Substitutions in a minibinder against a bacterial ferredoxin-type protein

The target, a bacterial 4Fe-4S ferredoxin-type domain-containing protein: MKGAIVVKVDRCQGCKTCELACAVEHAKSQRLESAIHETPPPASRVSVEQGDGFAVPLQCRQCEDAPCVAVCPTQALHRTDPELPVLIDHDQCVGCHACVLACPFGVIRMDRHARAIIKCDQCYERVERGELPACVEACPVRALEFKSLDQVAREKRGAYLLQIERATDGT

The starting binder, a helical minibinder of 69 residues: SRNRKYGAYAYVNFLRELDPEERKRKIKELVEQFKKHSDEQLPYLIHALQYIKEEGLEEIIEEFIEAFQ

Modelled complex:
């Protein structure tokens, strides 16, 4: 996998379409009309949160030095390659919830219905097929985009250059 | 493409739950965004928006449809 989900907060309208698409994609049936009847009900791994006058979708950032991996006593949370997402092997998970407490963004959660720890996996299987993550594809306002790491780095350098230009303008 | 349909469907339901003034504002924001660039989501949104039948919104929806036909 060679990319990251990027959030454009100023575009988000708080509609939660990303939550719906994420839940359906991770459902057994992977179809809306069937997924709404599943037991346990499918759960979203992205959460739209409300701030003061804005909304933002929050999901796992696939941290390079991931606290959730570091604290996992069984290594159920793991990354096999630096460019791949952090994944959860539920057969190795002992349910201690250390990862939930360690995540600085609060994006790892206990799904009480499935009795399992869940987090965003960047839809790695879709990406391997050349498809976009479900949340990105569904977003009506392009508040979520999927960009290569090279694109992300170039954009960050551009934004930093603008900060330097503003600082040198004497404002 | 199935996610684009789900997205459009859910977005319309979101709009239906807003009060009328907020709904107008959200639709205007959507139109302004799509004026800047084309997007594969647009046909699904146009189709879904046709199911909103409220006075005061029909004109805004027609302008959106005409802008991107």
């Amino acid at each position: 996998m060679k990319g990251a989900i990027v959030v454009k907060v100023d575009r988000c309208q708080g509609c939660k379409t990303c939550e719906l698409a994420c839940a359906v994609e991770h459902a057994k049936s992977q179809r809306l009309e069937s997924a709404i009847h599943e037991t346990p009900p499918p759960a979203s791994r992205v959460s739209v949160e409300q701030g003061d006058g804005f909304a933002v979708p929050l999901q796992c950032r696939q941290c390079e030095d991931a606290p959730c991996v570091a604290v996992c006593p069984t290594q159920a949370l793991h990354r096999t390659d630096p460019e791949l997402p952090v994944l959860i092997d539920h057969d190795q998970c002992v349910g201690c919830h250390a990862c939930v407490l360690a995540c600085p963004f609060g994006v790892i959660r206990m799904d009480r219905h499935a009795r399992a720890i869940i987090k965003c996996d960047q839809c790695y299987e879709r990406v391997e097929r050349g498809e976009l993550p479900a949340c990105v594809e569904a977003c009506p306002v392009r508040a979520l985009e999927f960009k290569s790491l090279d694109q992300v780095a170039r954009e960050k350098r551009g934004a930093y250059l603008l900060q330097i230009e503003r600082a040198t303008d004497g404002t | 493409s199935r996610n684009r349909k789900y997205g459009a469907y859910a977005y319309v339901n979101f709009l239906r739950e807003l009060d009328p003034e907020e709904r107008k504002r959200k639709i205007k924001e959507l139109v302004e965004q799509f004026k800047k660039h084309s997007d594969e989501q647009l046909p699904y949104l146009i189709h879904a928006l046709q199911y909103i039948k409220e006075e005061g919104l029909e004109e805004i929806i027609e302008e959106f449809i005409e802008a991107f036909q």

The site ran from the target's Q13, G14, C15 and T17, past V24, R31 and L32, to a helix bearing A134 and E137 and a loop bearing P140 and R142. The binder laid its first helix across this surface, with further contacts from its second and third helices and the loop between them. All structures and outcomes here were computed, and none was measured. Each mutant was made from the running best, initially the starting design, and compared with it.

The first mutant was R2M. In the binder's first helix, R2 sat near the target's R31, a like charge. The substitution was predicted to make the binder bind much worse, and the mutant had no reliable pose on the target. Removing a repulsion might have been expected to help, so the contacts did not explain this result.

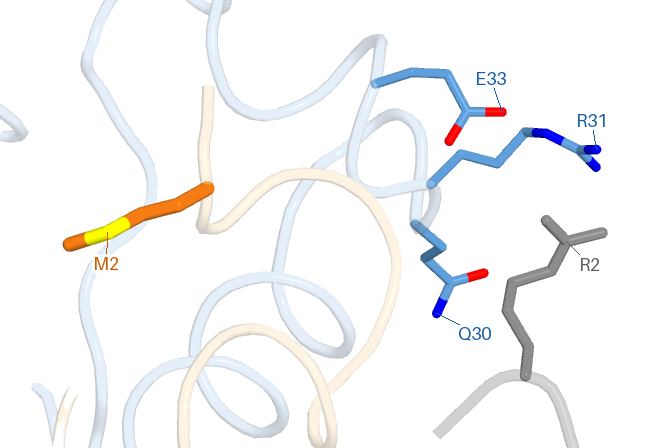
R2M, overlaid on the earlier pose near the target's Q30, R31 and E33, with the old side chain gray, the new one orange and target residues blue. Each close-up shows one of several predicted models, with close polar atoms joined by dashes; only those that persist from model to model count as bonds in the text.

Next came A10G+K26F+H47Y. The binder's A10 rested on the target's T17, K26 in the second helix lay against the target's Q13 and hydrogen-bonded to it through its own backbone, and H47 had no steady contact. The variant looked like a far worse binder in the prediction, with no convincing placement. Glycine can weaken a helix and phenylalanine may have suited the polar Q13 poorly, but neither was tested alone.

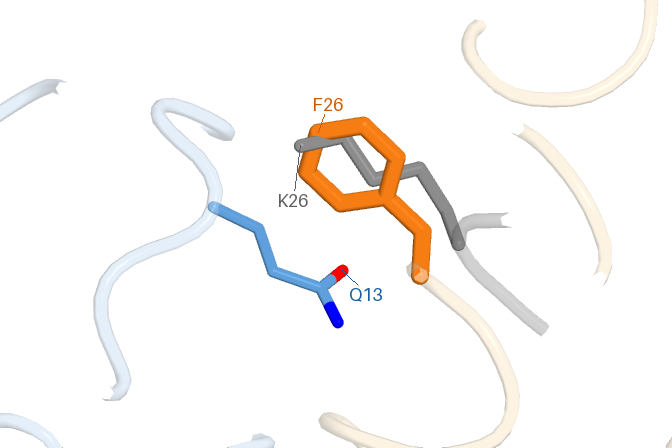
K26F, overlaid on the earlier pose beside the target's Q13.

N3K+K26R+Q41H changed the binder's N3, which touched the target's A134 and hydrogen-bonded to E137, along with K26 at the target's Q13 and Q41 on its P140. With these in place, the modelled binder badly underperformed the running best. Its position became uncertain, and with all three helices altered the cause could not be assigned.

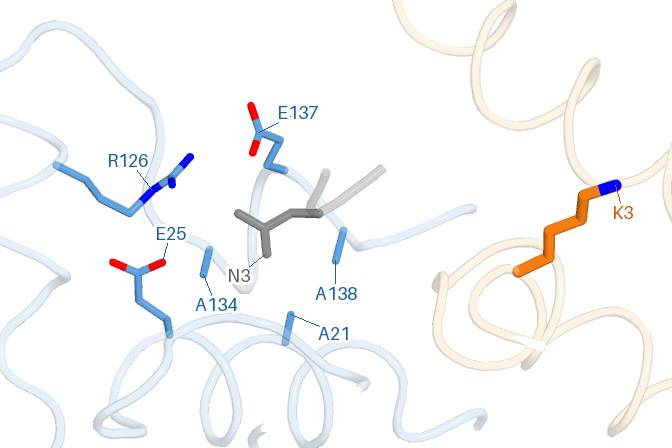
N3K, overlaid on the earlier pose among the target's E25, R126, A134 and E137.

Q33E altered a second-helix glutamine that only grazed the target's R11, V141 and R142. Taken on its own, it appeared to strongly disfavor predicted binding. No dependable pose emerged, although an acid near two arginines looks sensible, and the contacts offered no explanation.

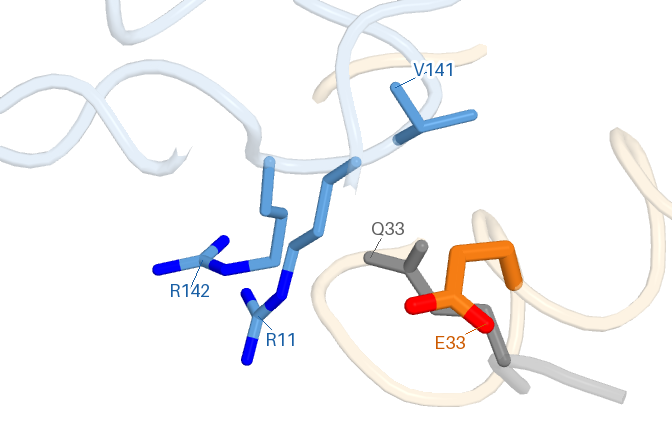
Q33E near the target's R11, V141 and R142.

R2L replaced the arginine near the target's R31 with a branched hydrophobic residue. The binder was expected to bind far more loosely, and again could not be placed with confidence. Since methionine had fared similarly, the arginine's charge or polar tip probably mattered in a way its contacts did not reveal.

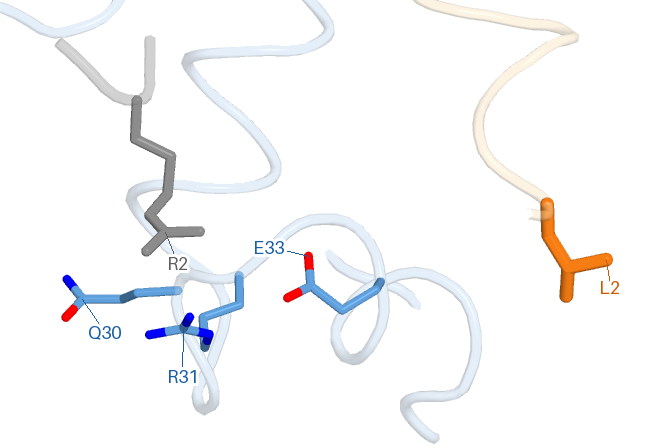
R2L, overlaid on the earlier pose near the target's Q30, R31 and E33.

E29L changed a second-helix glutamate that just brushed the target's Q13. Predicted binding improved greatly, and this mutant became the running best. L29 itself made no steady target contact. Elsewhere, the binder's Y11 gained packing on the target's V141, L30 settled on P140, and Q41 hydrogen-bonded to the backbone of A138, while K26 lost its backbone bond to Q13. The benefit was probably indirect, with leucine perhaps steadying the helices or adjusting how they sat.

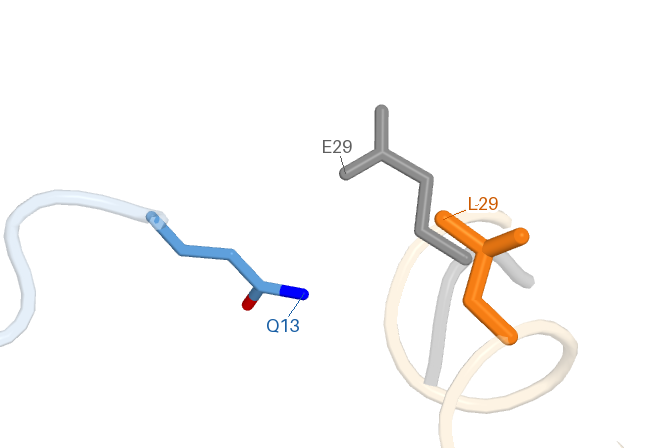
E29L near the target's Q13.

R2M was then tried on this background, where the binder's R2 packed against the target's R31 despite their like charges. It again made predicted binding much worse and left no trustworthy pose. Evidently E29L had not made the arginine dispensable.

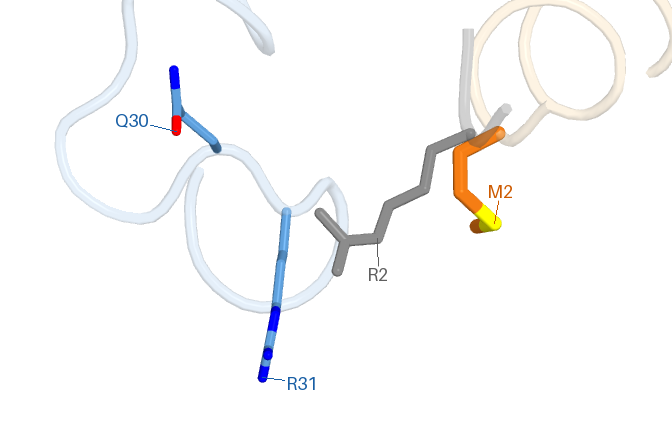
R2M near the target's Q30 and R31.

F14H changed a first-helix phenylalanine that lay across the target's Q13, G14 and C15. The modelled variant looked like a worse binder than the running best. Histidine kept only the contact with C15. Glycine has no side chain and leaves the backbone exposed, so a smaller, more polar ring likely covered this patch less well.

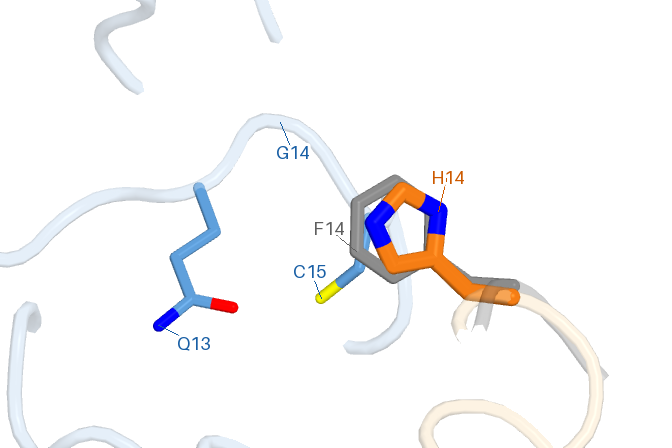
F14H against the target's Q13, G14 and C15.

R4K+Y6E+F14L altered three first-helix contacts. The binder's R4 formed a salt bridge with the target's E137, Y6 packed on V24 and L32 and hydrogen-bonded to the L32 backbone, and F14 covered Q13 through C15. With these substitutions, the binder fell far short of the running best in the prediction and had no settled pose. Placing a charge against hydrophobic residues was a plausible cause, though the effects could not be separated.

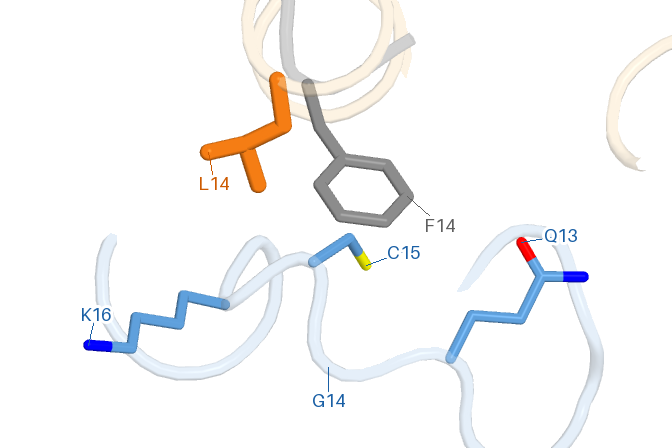
F14L, overlaid on the earlier pose by the target's Q13, G14, C15 and K16.

N3Y put a large ring where the binder's asparagine had touched the target's A134 and hydrogen-bonded to E137. Taken on its own, it appeared to favor predicted binding, and it joined E29L in the running best. Y3 gave up E137 but packed on the target's A21, V24, E25, R126 and A134, hydrogen-bonding to both the side chain and backbone of E25. The binder's R2 also gained a salt bridge with E25, while coming near the like-charged R126. Tyrosine probably suited this partly hydrophobic, partly charged surface because it offers both a broad ring and a hydroxyl.

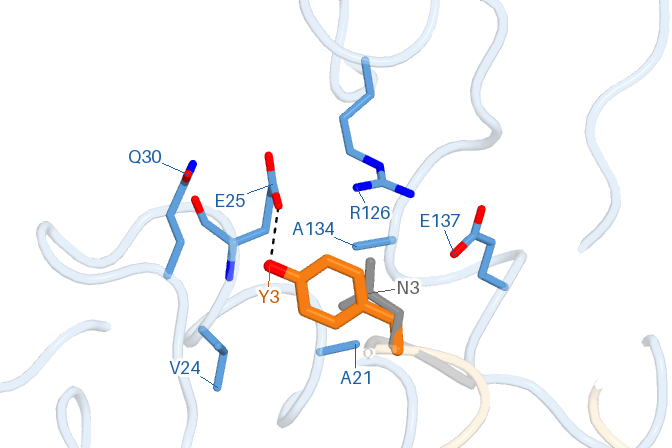
N3Y among the target's A21, V24, E25, R126, A134 and E137.

Q41P changed a third-helix glutamine that packed on the target's P140 and hydrogen-bonded to the backbone of A138. Afterward, the binder was expected to bind more loosely. Proline made no steady contact, and the binder's Q33 lost its hold on the target's P140 backbone and R142, although Y44 gained packing on P140. Proline cannot donate a hydrogen bond and can distort a helix, either of which may have contributed.

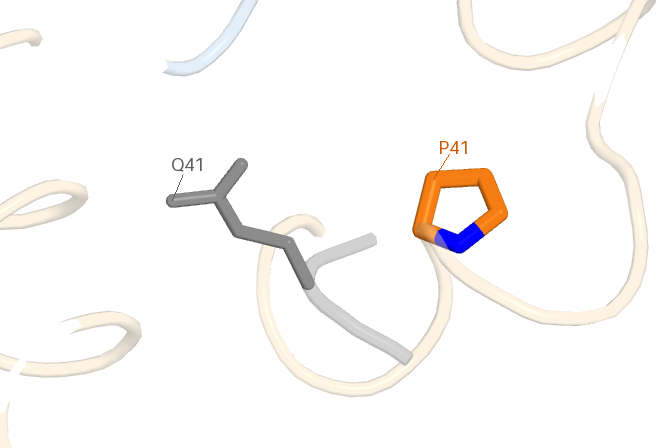
Q41P, with the old binder overlaid on the new pose and no target residue close enough to draw.

Y11F removed the hydroxyl from a first-helix tyrosine that hydrogen-bonded to the target's Q13 and packed on Q13, C15, P140 and V141. Predicted binding deteriorated sharply versus the running best. Phenylalanine kept only C15 and P140. The binder's Q33 and Q41 also lost their hydrogen bonds to the target backbone, and new contacts from K26 and L29 to Q13 did not compensate. The hydroxyl likely helped hold the ring between two loops of the target.

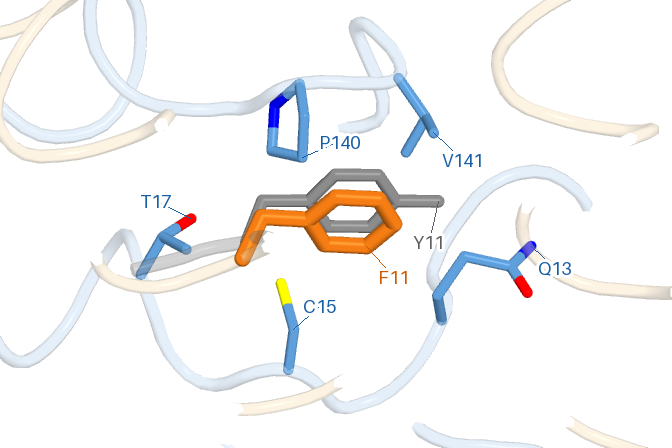
Y11F among the target's Q13, C15, T17, P140 and V141.

F14A removed the binder's ring from the target's Q13, G14 and C15. The substitution made computed binding much worse. Alanine reached only C15, although the binder's K26 gained a hydrogen bond to the Q13 backbone. The penalty exceeded that of histidine, suggesting that this patch needed a broad side chain to cover it.

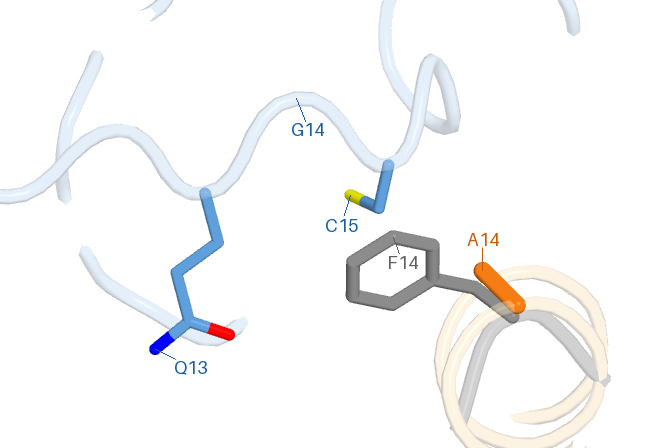
F14A against the target's Q13, G14 and C15.

In S1H+Q33L+H37W, all three of the binder's original residues made hydrogen bonds: S1 to the target's E137, Q33 to the P140 backbone, and the loop residue H37 to R142. Q33 also packed on V141 and R142. The variant looked like a worse binder in the model. H1 scarcely reached E137, L33 kept only V141, and W37 lay on R142 without bonding to it. The lost hydrogen bonds together may have outweighed the extra contacts that the binder's Y3 made with E137 and A138.

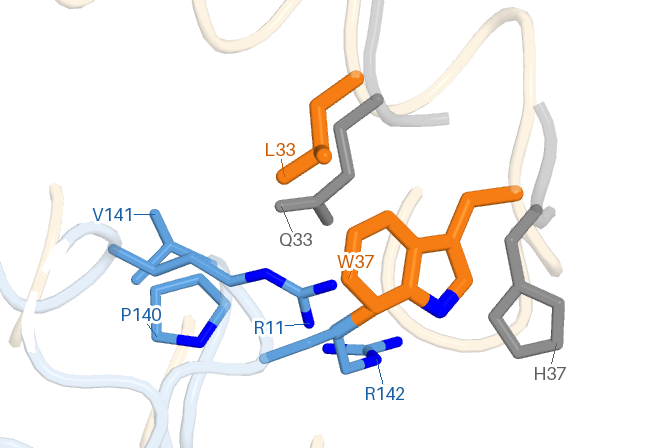
Q33L and H37W near the target's R11, P140, V141 and R142.

R2M+Q33N+Q41E followed. By now the binder's R2 paired with the target's E25, hydrogen-bonded to the Q30 backbone and packed on R31, while Q33 and Q41 bonded to the backbones of the target's P140 and A138. With these substitutions, the binder was predicted to underperform the running best by a wide margin. N33 preserved the glutamine's contacts and E41 traded its old ones for a salt bridge with R142, but M2 only grazed Q30. The earlier single substitutions made R2M the leading suspect, though it was not isolated here.

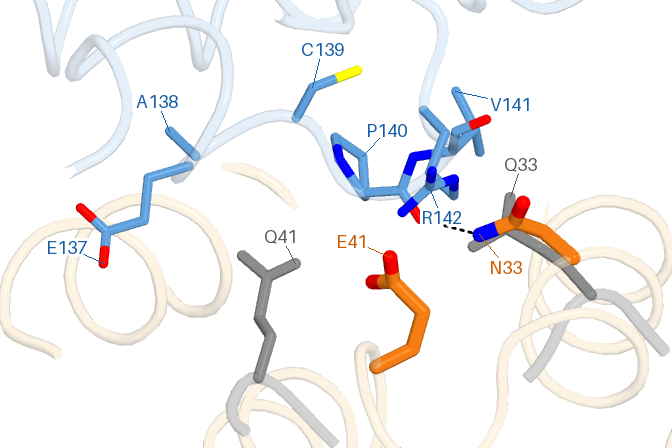
Q33N and Q41E along the target's E137 through R142.

K26A+L30Q+H37F altered the binder's K26 on the target's Q13, L30 on P140, and H37, which packed on and hydrogen-bonded to R142. The combination appeared to strongly disfavor predicted binding, and no clear pose remained. Shortening the lysine, making the leucine polar and removing the histidine's hydrogen bond could each have contributed.

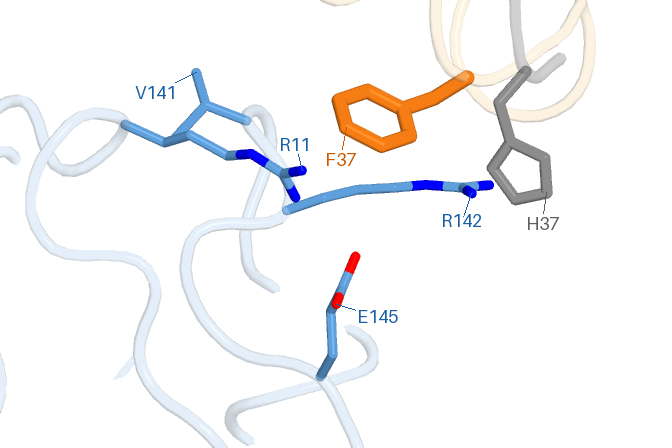
H37F near the target's R11, V141, R142 and E145.

S1Q+R2L+Y11F changed the binder's S1 at the target's E137, R2 at E25, Q30 and R31, and Y11 between Q13 and P140. The binder was expected to bind far more loosely, and its placement was unreliable. R2L and Y11F had each been costly alone, so little could be learned about S1Q.

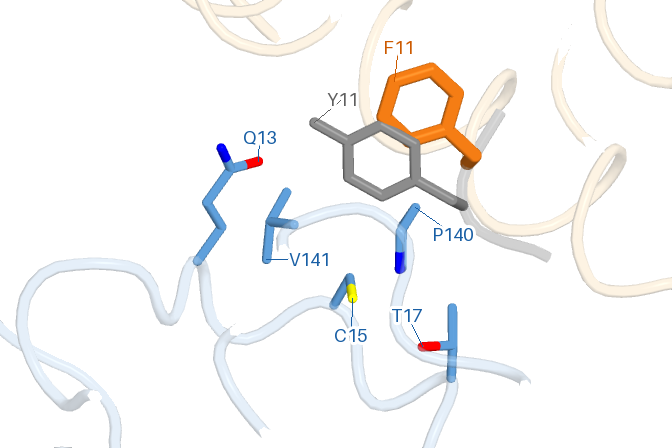
Y11F, overlaid on the earlier pose among the target's Q13, C15, T17, P140 and V141.

Q33E+Y44F+E63D changed the binder's Q33, which bonded to the target's P140 backbone and packed on V141 and R142, plus Y44 in the third helix and E63 in the fourth, neither in steady contact. Predicted binding improved, and all three were carried forward. E33 formed a salt bridge with the target's R11 and kept V141, F44 packed on P140, and D63 made no steady contact. The binder's E40 gained a salt bridge with R142, while Q41 shifted from the A138 backbone to that of P140. The new charge pairs and ring contact may have helped, but no substitution could be credited individually. Q33E alone had fared badly in the starting design, so its effect probably depended on the surrounding sequence.

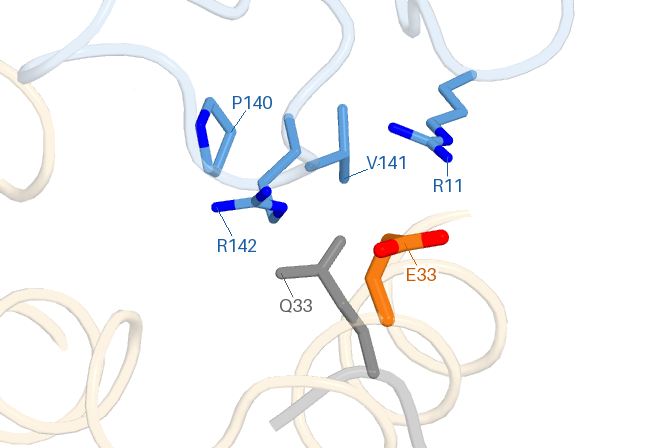
Q33E near the target's R11, P140, V141 and R142.

The best design overall carried N3Y+E29L+Q33E+Y44F+E63D. It had a confidently modelled interface and was predicted to bind far better than the start.

Its sequence was: SRYRKYGAYAYVNFLRELDPEERKRKIKLLVEEFKKHSDEQLPFLIHALQYIKEEGLEEIIEDFIEAFQ

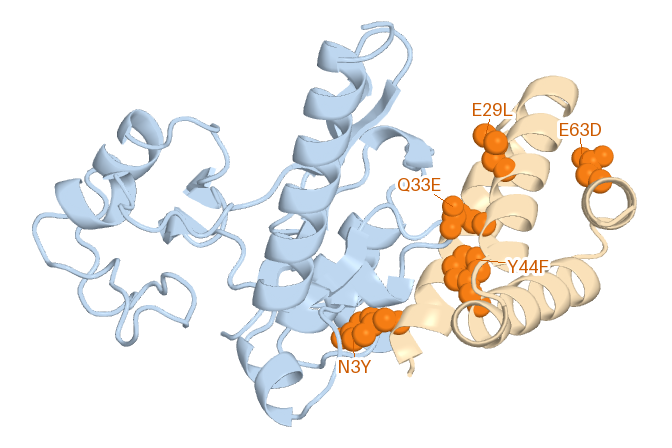
The final complex, with the target pale blue, the binder pale orange and the side chains that differ from the start as orange spheres.

For this target, the predictions favored a first helix rich in aromatic residues: tyrosine at binder position 3 against the target's A21, V24 and E25, tyrosine at 11 to bond with Q13 and pack on C15 and P140, and phenylalanine at 14 across Q13 through C15. The binder's Y6 also packed on the target's V24 and L32, though it was never changed alone. Position 2 called for arginine, which came to pair with the target's E25, and position 29 did much better with leucine than glutamate, apparently indirectly.

Around the target's R11, P140 and R142, the predictions favored glutamine over proline at binder position 41 and, less certainly, acids at 33 and 40 with phenylalanine at 44. They argued against methionine or leucine at position 2, removing the hydroxyl at 11, and smaller or more polar side chains at 14. Neither a nearby like charge nor a nearby opposite charge was enough on its own to tell how a substitution would fare.